# Shaping a minibinder against a DUF1937 protein

The target is a DUF1937 domain-containing protein from a marine sediment metagenome: MKPSIYLASPYSHPDAAVRQGRYEAVFAATRRLMAGGNLVFSPIVYSYQFALLDRPEAWDSGQEFGMGMQFSFRELMLLACRELWIYTLPGWQESMGVSAEKRIAFDTAIPLRYAKPTDAELALLEGPTP

The starting minibinder has 70 residues: VSRITRRRSPKGYAFSLQEERDEETGELYISFFLFRDPRKGGSSVKLADELVPADSPRARELLELAERLL

Modelled complex:
Amino acid sequence: MKPSIYLASPYSHPDAAVRQGRYEAVFAATRRLMAGGNLVFSPIVYSYQFALLDRPEAWDSGQEFGMGMQFSFRELMLLACRELWIYTLPGWQESMGVSAEKRIAFDTAIPLRYAKPTDAELALLEGPTP
Amino acid sequence: VSRITRRRSPKGYAFSLQEERDEETGELYISFFLFRDPRKGGSSVKLADELVPADSPRARELLELAERLL
């Protein structure tokens, strides 16, 4: 059985269009990896619709709480997974959330890997019109 | 190039350096993640977070930096 994967990716940005593109890309990547037989948890895929639908004012303003997920829950899910994979969308190096998750994996000896976006996934960052 | 190195420096830094393979292309990369270890007091501060081709000049610089951090 393949190890369970926590798929970390950049999300937070003041521009809602960037946040949506990042969500769509990591959603596509999660589907691709799961179709390949991996067990994948993405905190962004998990929480995006809750933030959009349940806290629309925070979502529209770009507030981090618009995601609706406490950091302690993300840490719990990471510790429940066997590996941390970093989805290297543009902005992944500047992401405070990704950096915090990498530090947790370092502290707990969870293996760290990197997952490169496909060209089709990168195209989703530009929105529905090429 | 070593596969994986994770170290906490007595000087208050922590870093990892590891070899990564792109499974689609077979290309090798070096990843380097350096941060100030909060267990030595103060806040955790990210100081470097890089993923570069293993045959690049930058990869050599990162390997040398990692050796100096001990």
């Amino acid at each position: 059985m393949k190890p369970s994967i926590y798929l970390a990716s950049p999300y937070s940005h003041p521009d809602a269009a960037v946040r949506q593109g990042r969500y769509e890309a990591v959603f596509a990547a999660t589907r691709r990896l799961m179709a390949g037989g991996n067990l994948v948890f993405s905190p962004i895929v998990y929480s995006y619709q809750f933030a959009l639908l349940d806290r629309p004012e925070a979502w529209d303003s770009g507030q981090e709480f618009g995601m609706g997920m406490q950091f302690s829950f993300r840490e719990l899910m990471l510790l429940a997974c066997r590996e941390l994979w970093i989805y290297t969308l543009p902005g992944w190096q500047e992401s405070m959330g990704v950096s915090a998750e990498k530090r947790i994996a370092f502290d707990t000896a969870i293996p760290l890997r990197y997952a490169k976006p496909t060209d089709a996934e990168l195209a989703l960052l530009e929105g529905p019109t090429p | 190039v070593s596969r994986i190195t994770r170290r906490r420096s007595p000087k208050g830094y922590a870093f990892s350096l590891q070899e990564e393979r792109d499974e689609e292309t077979g290309e090798l990369y070096i990843s380097f993640f350096l941060f100030r270890d909060p267990r030595k007091g103060g806040s955790s501060v990210k100081l470097a977070d890089e993923l570069v081709p293993a045959d690049s000049p930058r990869a050599r610089e990162l390997l040398e930096l990692a050796e100096r951090l001990l």

The site includes helical target residues W92, Q93, S99, K102, R103, F106 and D107, a strand running from L112 to Y114, and loop residues such as I110 and K116. It offers aromatic rings, charged side chains and exposed backbone, which the binder meets mainly with side chains from four strands. Every target residue discussed is numbered above 70.

All structures and outcomes here are computational predictions about the interface, and no experiment supports them. Each design is made from, and compared with, the parent sequence, meaning the best sequence so far.

## 1. D49Y

The D49Y design is expected to be a much weaker binder. On binder strand 4, D49 rests against target W92, forms a salt bridge with K102 and hydrogen-bonds through its backbone to Q93. With tyrosine, the binder cannot be placed reliably. Losing the charge and adding a large ring may both contribute.

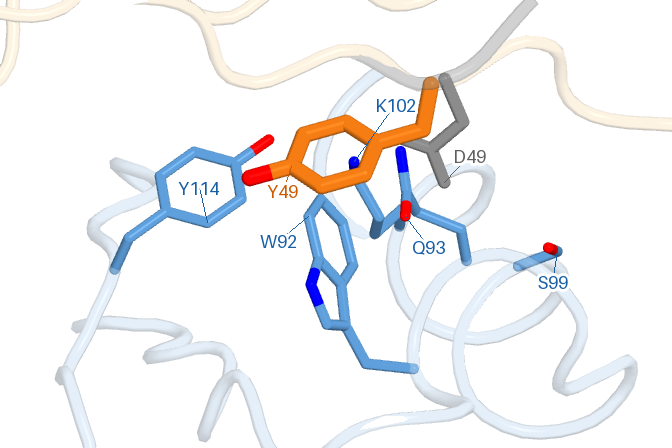
D49Y is overlaid on the parent pose near target W92, Q93 and K102, with the old side chain gray, the new one orange and target residues blue. Throughout, dashed lines are the polar contacts of just the one model drawn; the text follows the consensus of the predictions, so the two can differ.

## 2. F35W

F35W leaves the modelled interaction about the same and is not kept. Either ring, projecting from binder strand 3, lies against target R103 and F106. Binder F33 gains contact with S99, while binder R6 loses its hydrogen bond to the A105 backbone. There appears to be room for a larger aromatic, without a clear benefit.

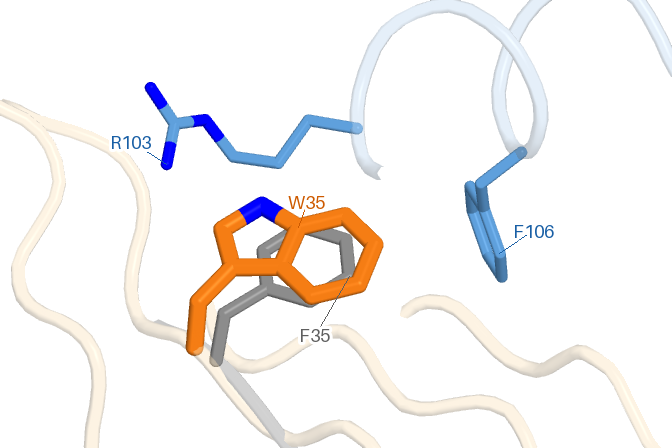
F35W is shown beside target R103 and F106.

## 3. R8G, S31I and L51Q

Together, R8G, S31I and L51Q are expected to reduce affinity sharply. In the parent sequence, R8 touches target F106 and pairs with D107, S31 meets Y114, and L51 lies against W92 and Y114. The variant has no dependable binding geometry. Deleting a salt bridge or putting a polar amide between aromatic rings could be costly, but the effects cannot be separated.

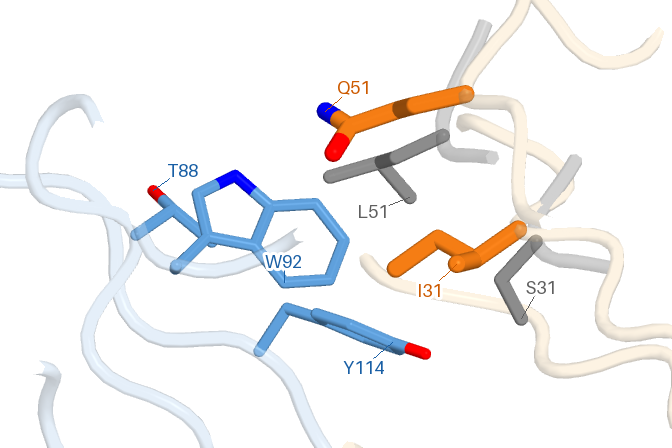
L51Q and S31I are superimposed on the parent pose beside target T88, W92 and Y114.

## 4. D49G

With D49G, the modelled interaction gets much weaker, and no trustworthy complex emerges. Glycine removes the carboxylate that pairs with target K102 and tends to loosen strands. Since both a large and a tiny replacement fare badly, crowding alone is an unlikely explanation: aspartate itself probably supplies something useful.

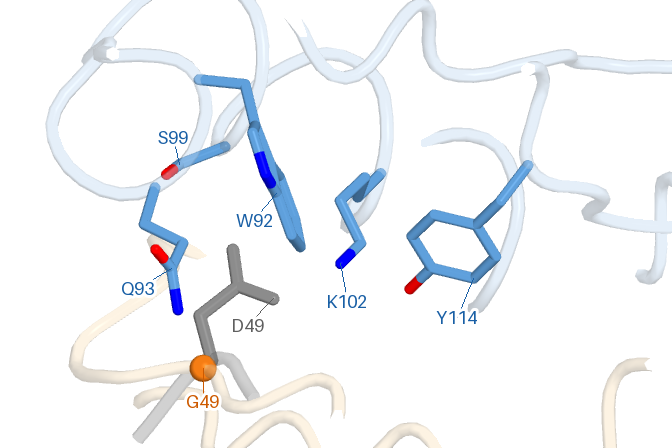
D49G is overlaid on the parent pose near target W92, Q93 and K102.

## 5. S16E

S16E is expected to enhance affinity, and it enters the parent sequence. Serine on binder strand 2 touches target F106, whereas glutamate reaches both F106 and L112. No new salt bridge appears, so the benefit may come from the longer side chain covering more nonpolar surface.

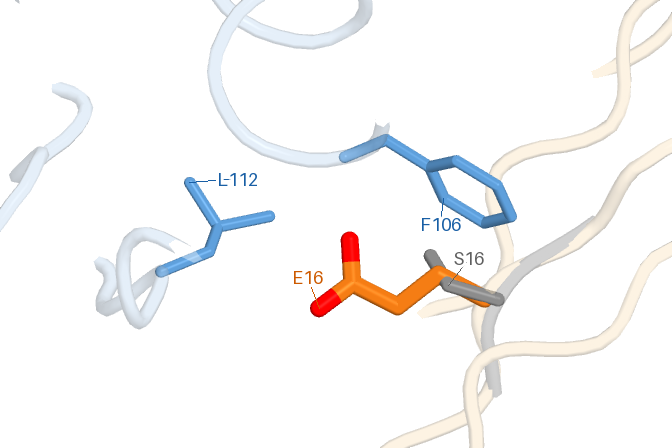
S16E appears with target F106 and L112.

## 6. E20D, R39E and D49N

The design carrying E20D, R39E and D49N is inferior by the score. Binder residue 20 still touches target Y114, while loop residue 39 loses a glancing contact with D107. N49 keeps contact with W92 and hydrogen-bonds to Q93, but a neutral hydrogen bond replaces the K102 salt bridge.

Elsewhere, binder K46 loses its hydrogen bond to S99, and binder S31 gains one to Y114. The missing charge at 49 is a plausible cause, though not isolated here.

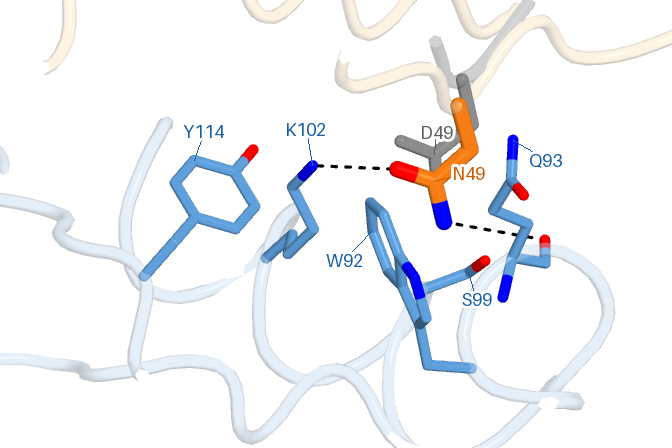
D49N is shown among target W92, Q93, S99 and K102.

## 7. R6M, E20F and K46N

Combining R6M, E20F and K46N is expected to hurt. On binder strand 1, methionine preserves contact with target F106 but cannot donate arginine's hydrogen bonds to the A105 and I110 backbone. F20 touches Y114, as glutamate does. On strand 4, the shorter N46 trades hydrogen bonds with Q93 and S99 for one with R103. The lost polar anchors probably outweigh what replaces them.

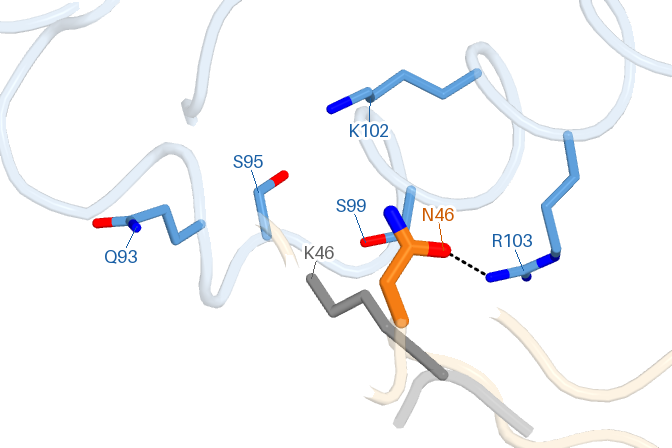
K46N is drawn with target Q93, S99 and R103.

## 8. F15M, F35Y and D49K

F15M, F35Y and D49K give what is expected to be a far weaker binder, with no well-defined placement. In the parent sequence, F15 only grazes target F106, and F35 lies against R103 and F106. Lysine at 49 would put a positive charge beside target K102. Repulsion there is a reasonable inference, although the other replacements may contribute.

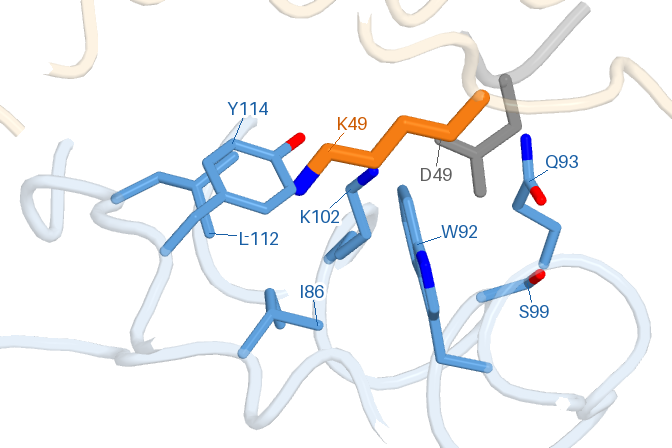
D49K is laid over the parent pose near target W92, Q93, K102 and Y114.

## 9. A14G, L17E and F35W

The modelled interaction becomes much weaker with A14G, L17E and F35W, and the pose is uncertain. On strand 2 of the parent sequence, A14 touches target F106, while L17 makes no lasting target contact. Because F35W alone is neutral, suspicion falls on the glycine and glutamate, which might destabilize the binder's sheet.

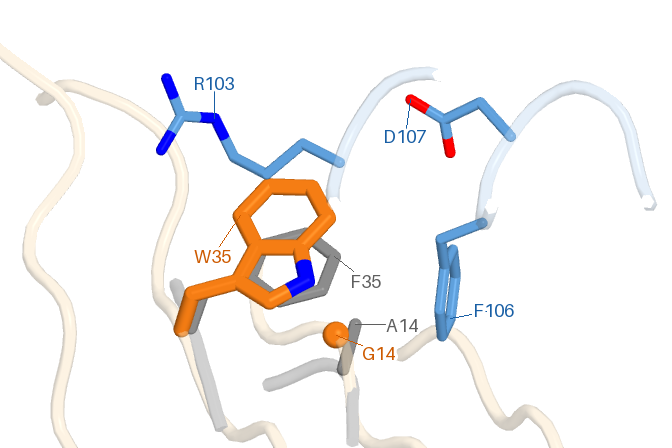
F35W and A14G appear near target R103, F106 and D107.

## 10. F32A

By the score, F32A is about level with the parent sequence, which stays unchanged. Neither side chain at this strand 3 position steadily touches the target. Binder R6 gains contact with target A109 and loses its bond to A105. Strand side chains alternate between faces, so residue 32 probably points away while its neighbors face the site.

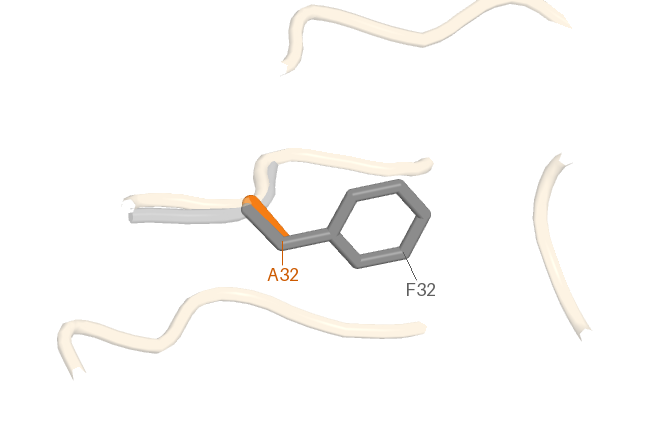
F32A is shown with no target residue close enough to draw.

## 11. S31G, F35W and S44P

S31G, F35W and S44P are together expected to help, and all three are carried forward. G31 nearly loses contact with target Y114, W35 keeps R103 and F106, and loop residue P44 rests on R103 without serine's hydrogen bond.

Other binder residues adjust: Q18 gains packing with L112, E20 bonds to the Y114 backbone, and F33 reaches S99, while E16 stops packing against F106 and K46 against S99. The sheet may settle more favorably, but no single replacement earns the credit, and F35W alone makes little difference.

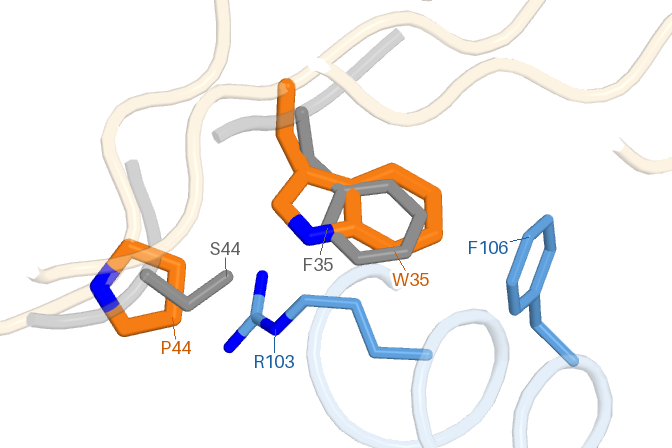
F35W and S44P are drawn beside target R103 and F106.

## 12. D49E, E50A and L51D

D49E, E50A and L51D make a design that is far inferior by the score and cannot be docked with confidence. All lie on binder strand 4, where E50 only brushes target W92 and Q93. E49 keeps the charge but lengthens the side chain, and D51 puts a carboxylate where leucine meets W92 and Y114. Burying that charge could be expensive, so this design cannot tell us whether glutamate alone would serve at 49.

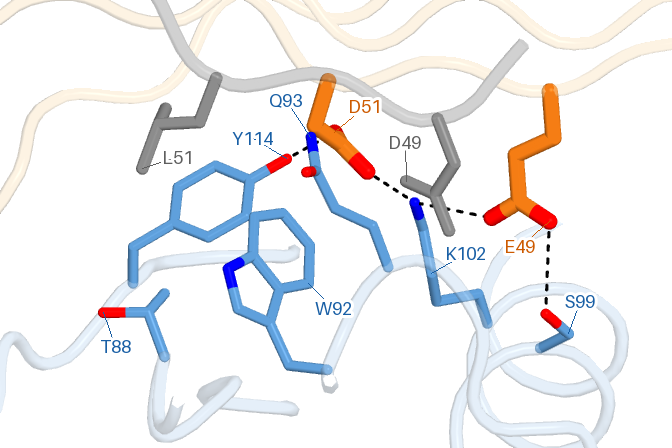
D49E and L51D appear with target W92, Q93, K102 and Y114.

## 13. F33W

F33W is expected to reduce affinity greatly. On binder strand 3, phenylalanine fits against target S99, K102 and R103. Tryptophan keeps the latter two but loses S99, and new packing of binder E16 with L112 and D22 with K116 does not compensate. The larger ring probably fits this helical surface poorly.

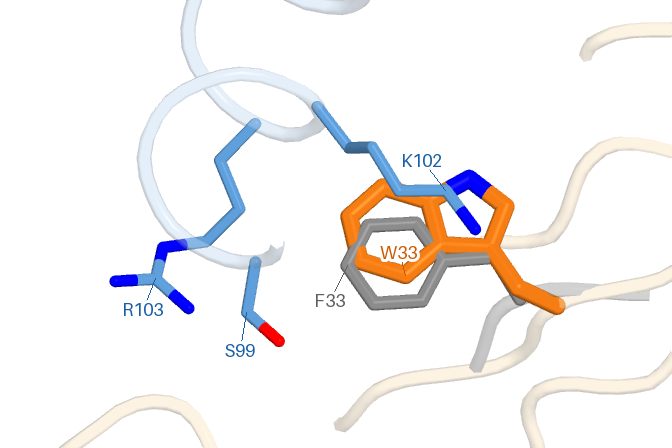
F33W is shown against target S99, K102 and R103.

## 14. R6L

R6L makes the modelled interaction far weaker, leaving the binder without a reliable placement. Leucine is nonpolar enough to suit target F106, but lacks the reach and donors to bond with the A105 and I110 backbone. The methionine in design 7 also lacks those donors, supporting the inference that arginine's polar tip matters.

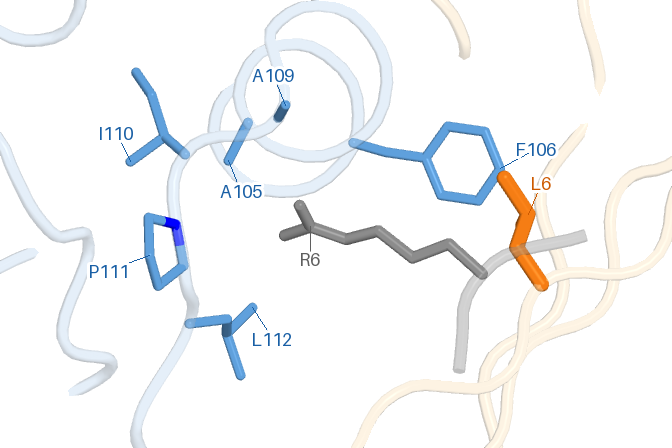
R6L is superimposed on the parent pose near target A105, F106 and I110.

## 15. R7M, E20M and F33W

The combination of R7M, E20M and F33W is expected to hurt considerably. Binder residue 7 only skims target F106 either way. M20 still touches Y114 but loses the bond to its backbone and the contact with R113. W33 now meets K102 and F106, while binder W35 shifts from F106 to S99. F33W is damaging alone and may account for much of this result.

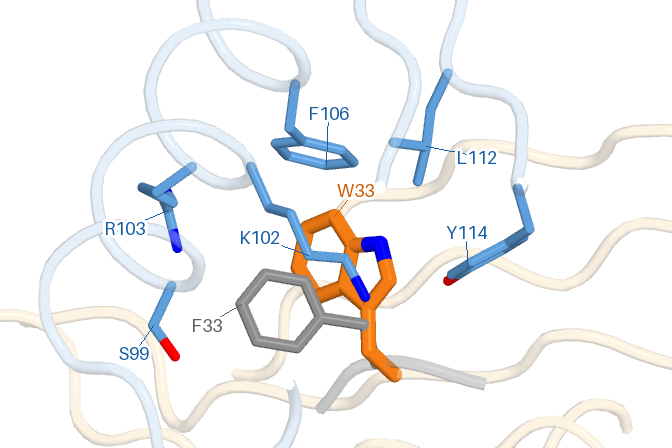
F33W is drawn among target S99, K102, R103 and F106.

## 16. Q18R

With Q18R, the design is expected to be a much weaker binder. Arginine on binder strand 2 retains glutamine's packing and backbone hydrogen bond with target L112. The losses occur nearby: binder R6 gives up its bonds to A105 and I110, and binder E20 leaves R113, although E16 regains F106. A second long, positive side chain may displace R6.

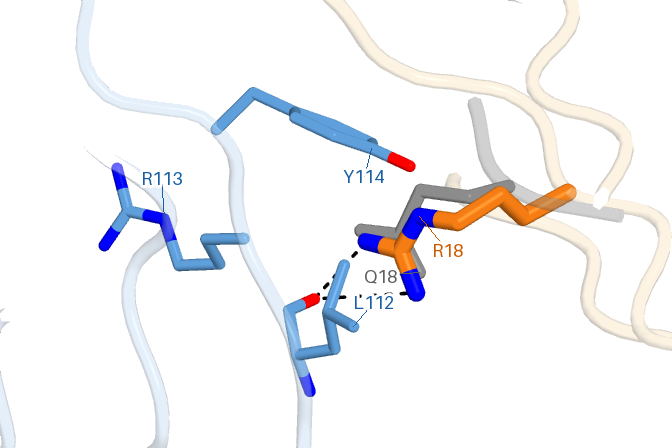
Q18R appears beside target L112, R113 and Y114.

## 17. Q18V

With Q18V, the modelled interaction gets stronger, and valine joins the parent sequence. It gives up glutamine's contacts with target L112, including the hydrogen bond, and rests against Y114. Binder I4 now meets P111 and L112. Compact and well suited to strands, valine may let these nonpolar surfaces approach in a way that glutamine and arginine do not.

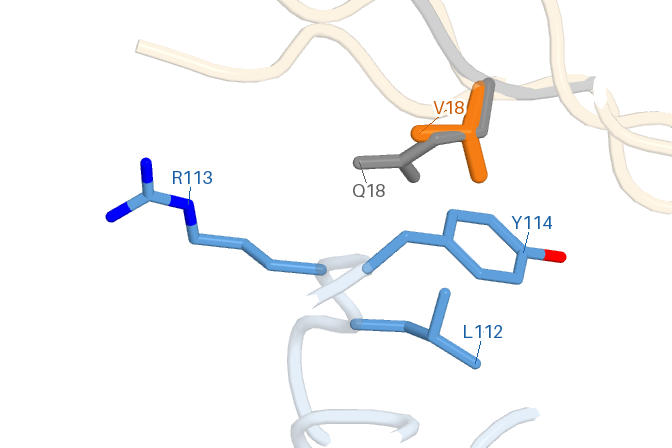
Q18V appears beside target L112, R113 and Y114.

## 18. Y29M

Y29M is expected to leave affinity essentially unchanged and is not retained. Tyrosine on binder strand 3 touches and hydrogen-bonds to target K116, whereas methionine makes no persistent contact. Binder D49 also loses its packing with W92. The bond to K116 may be worth little because water competes for a loop lysine.

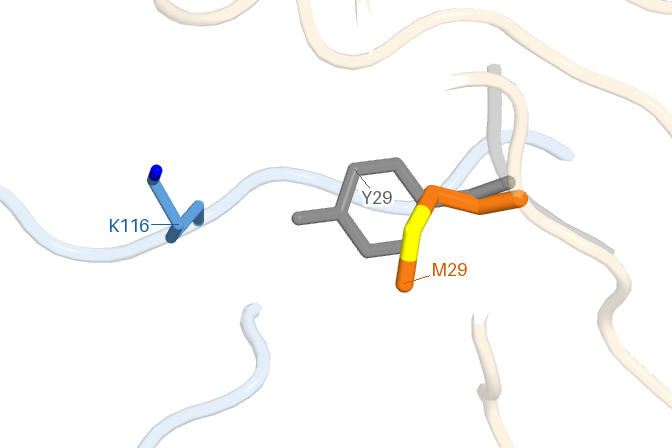
Y29M is shown near target K116.

## 19. A14G

A14G is far inferior by the score and is discarded. In this background, both alanine and glycine merely graze target F106, so the contacts do not explain the result. Glycine may make binder strand 2 too flexible, which would also fit design 9.

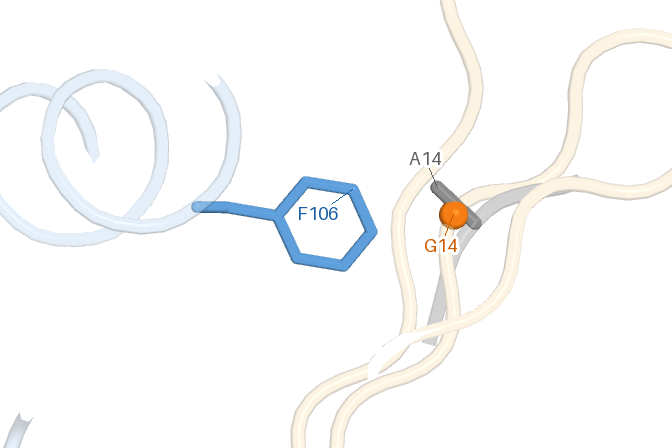
A14G is shown near target F106.

## The resulting binder

The best design carries S16E, Q18V, S31G, F35W and S44P: VSRITRRRSPKGYAFELVEERDEETGELYIGFFLWRDPRKGGSPVKLADELVPADSPRARELLELAERLL

It is expected to be a much stronger binder than the starting sequence, and its interface is predicted with confidence.

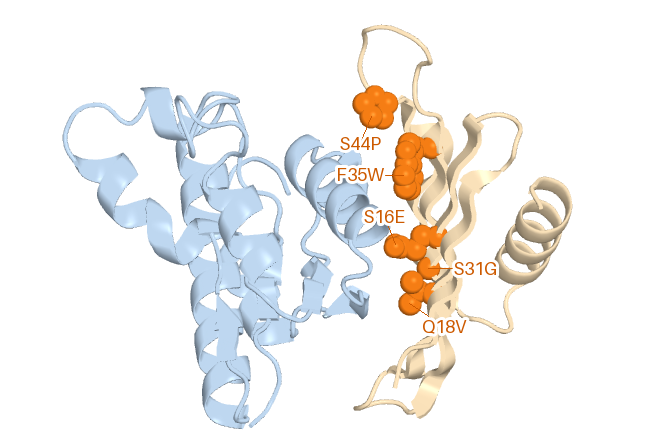
The whole final complex shows the target in pale blue and the binder in pale orange, with side chains that differ from the start as orange spheres.

## What this target wants from a binder

The predictions favor two charged anchors on the binder: arginine at 6, bonding to the backbone of target A105 and I110, and aspartate at 49, pairing with target K102. Binder R8 and D22 add salt bridges to D107 and K116, E20 bonds to the Y114 backbone, and K46 bonds to Q93 and S99, though none of these four is tested alone.

Against the target helix, they favor phenylalanine at binder position 33, while 35 accepts phenylalanine or tryptophan. Around target P111, L112, Y114 and W92, the best design uses aliphatic side chains: I4, V18 and L51. Glutamate is preferred to serine at 16, although it is not among the final design's main contacts. G31 and P44 are supported only as a set with W35, and positions 29 and 32 tolerate the replacements tried.

The predictions argue against removing either anchor, enlarging 33 to tryptophan, or placing arginine at 18 or glycine at 14. Polar residues at 51 also look unfavorable, though that evidence comes only from combined replacements.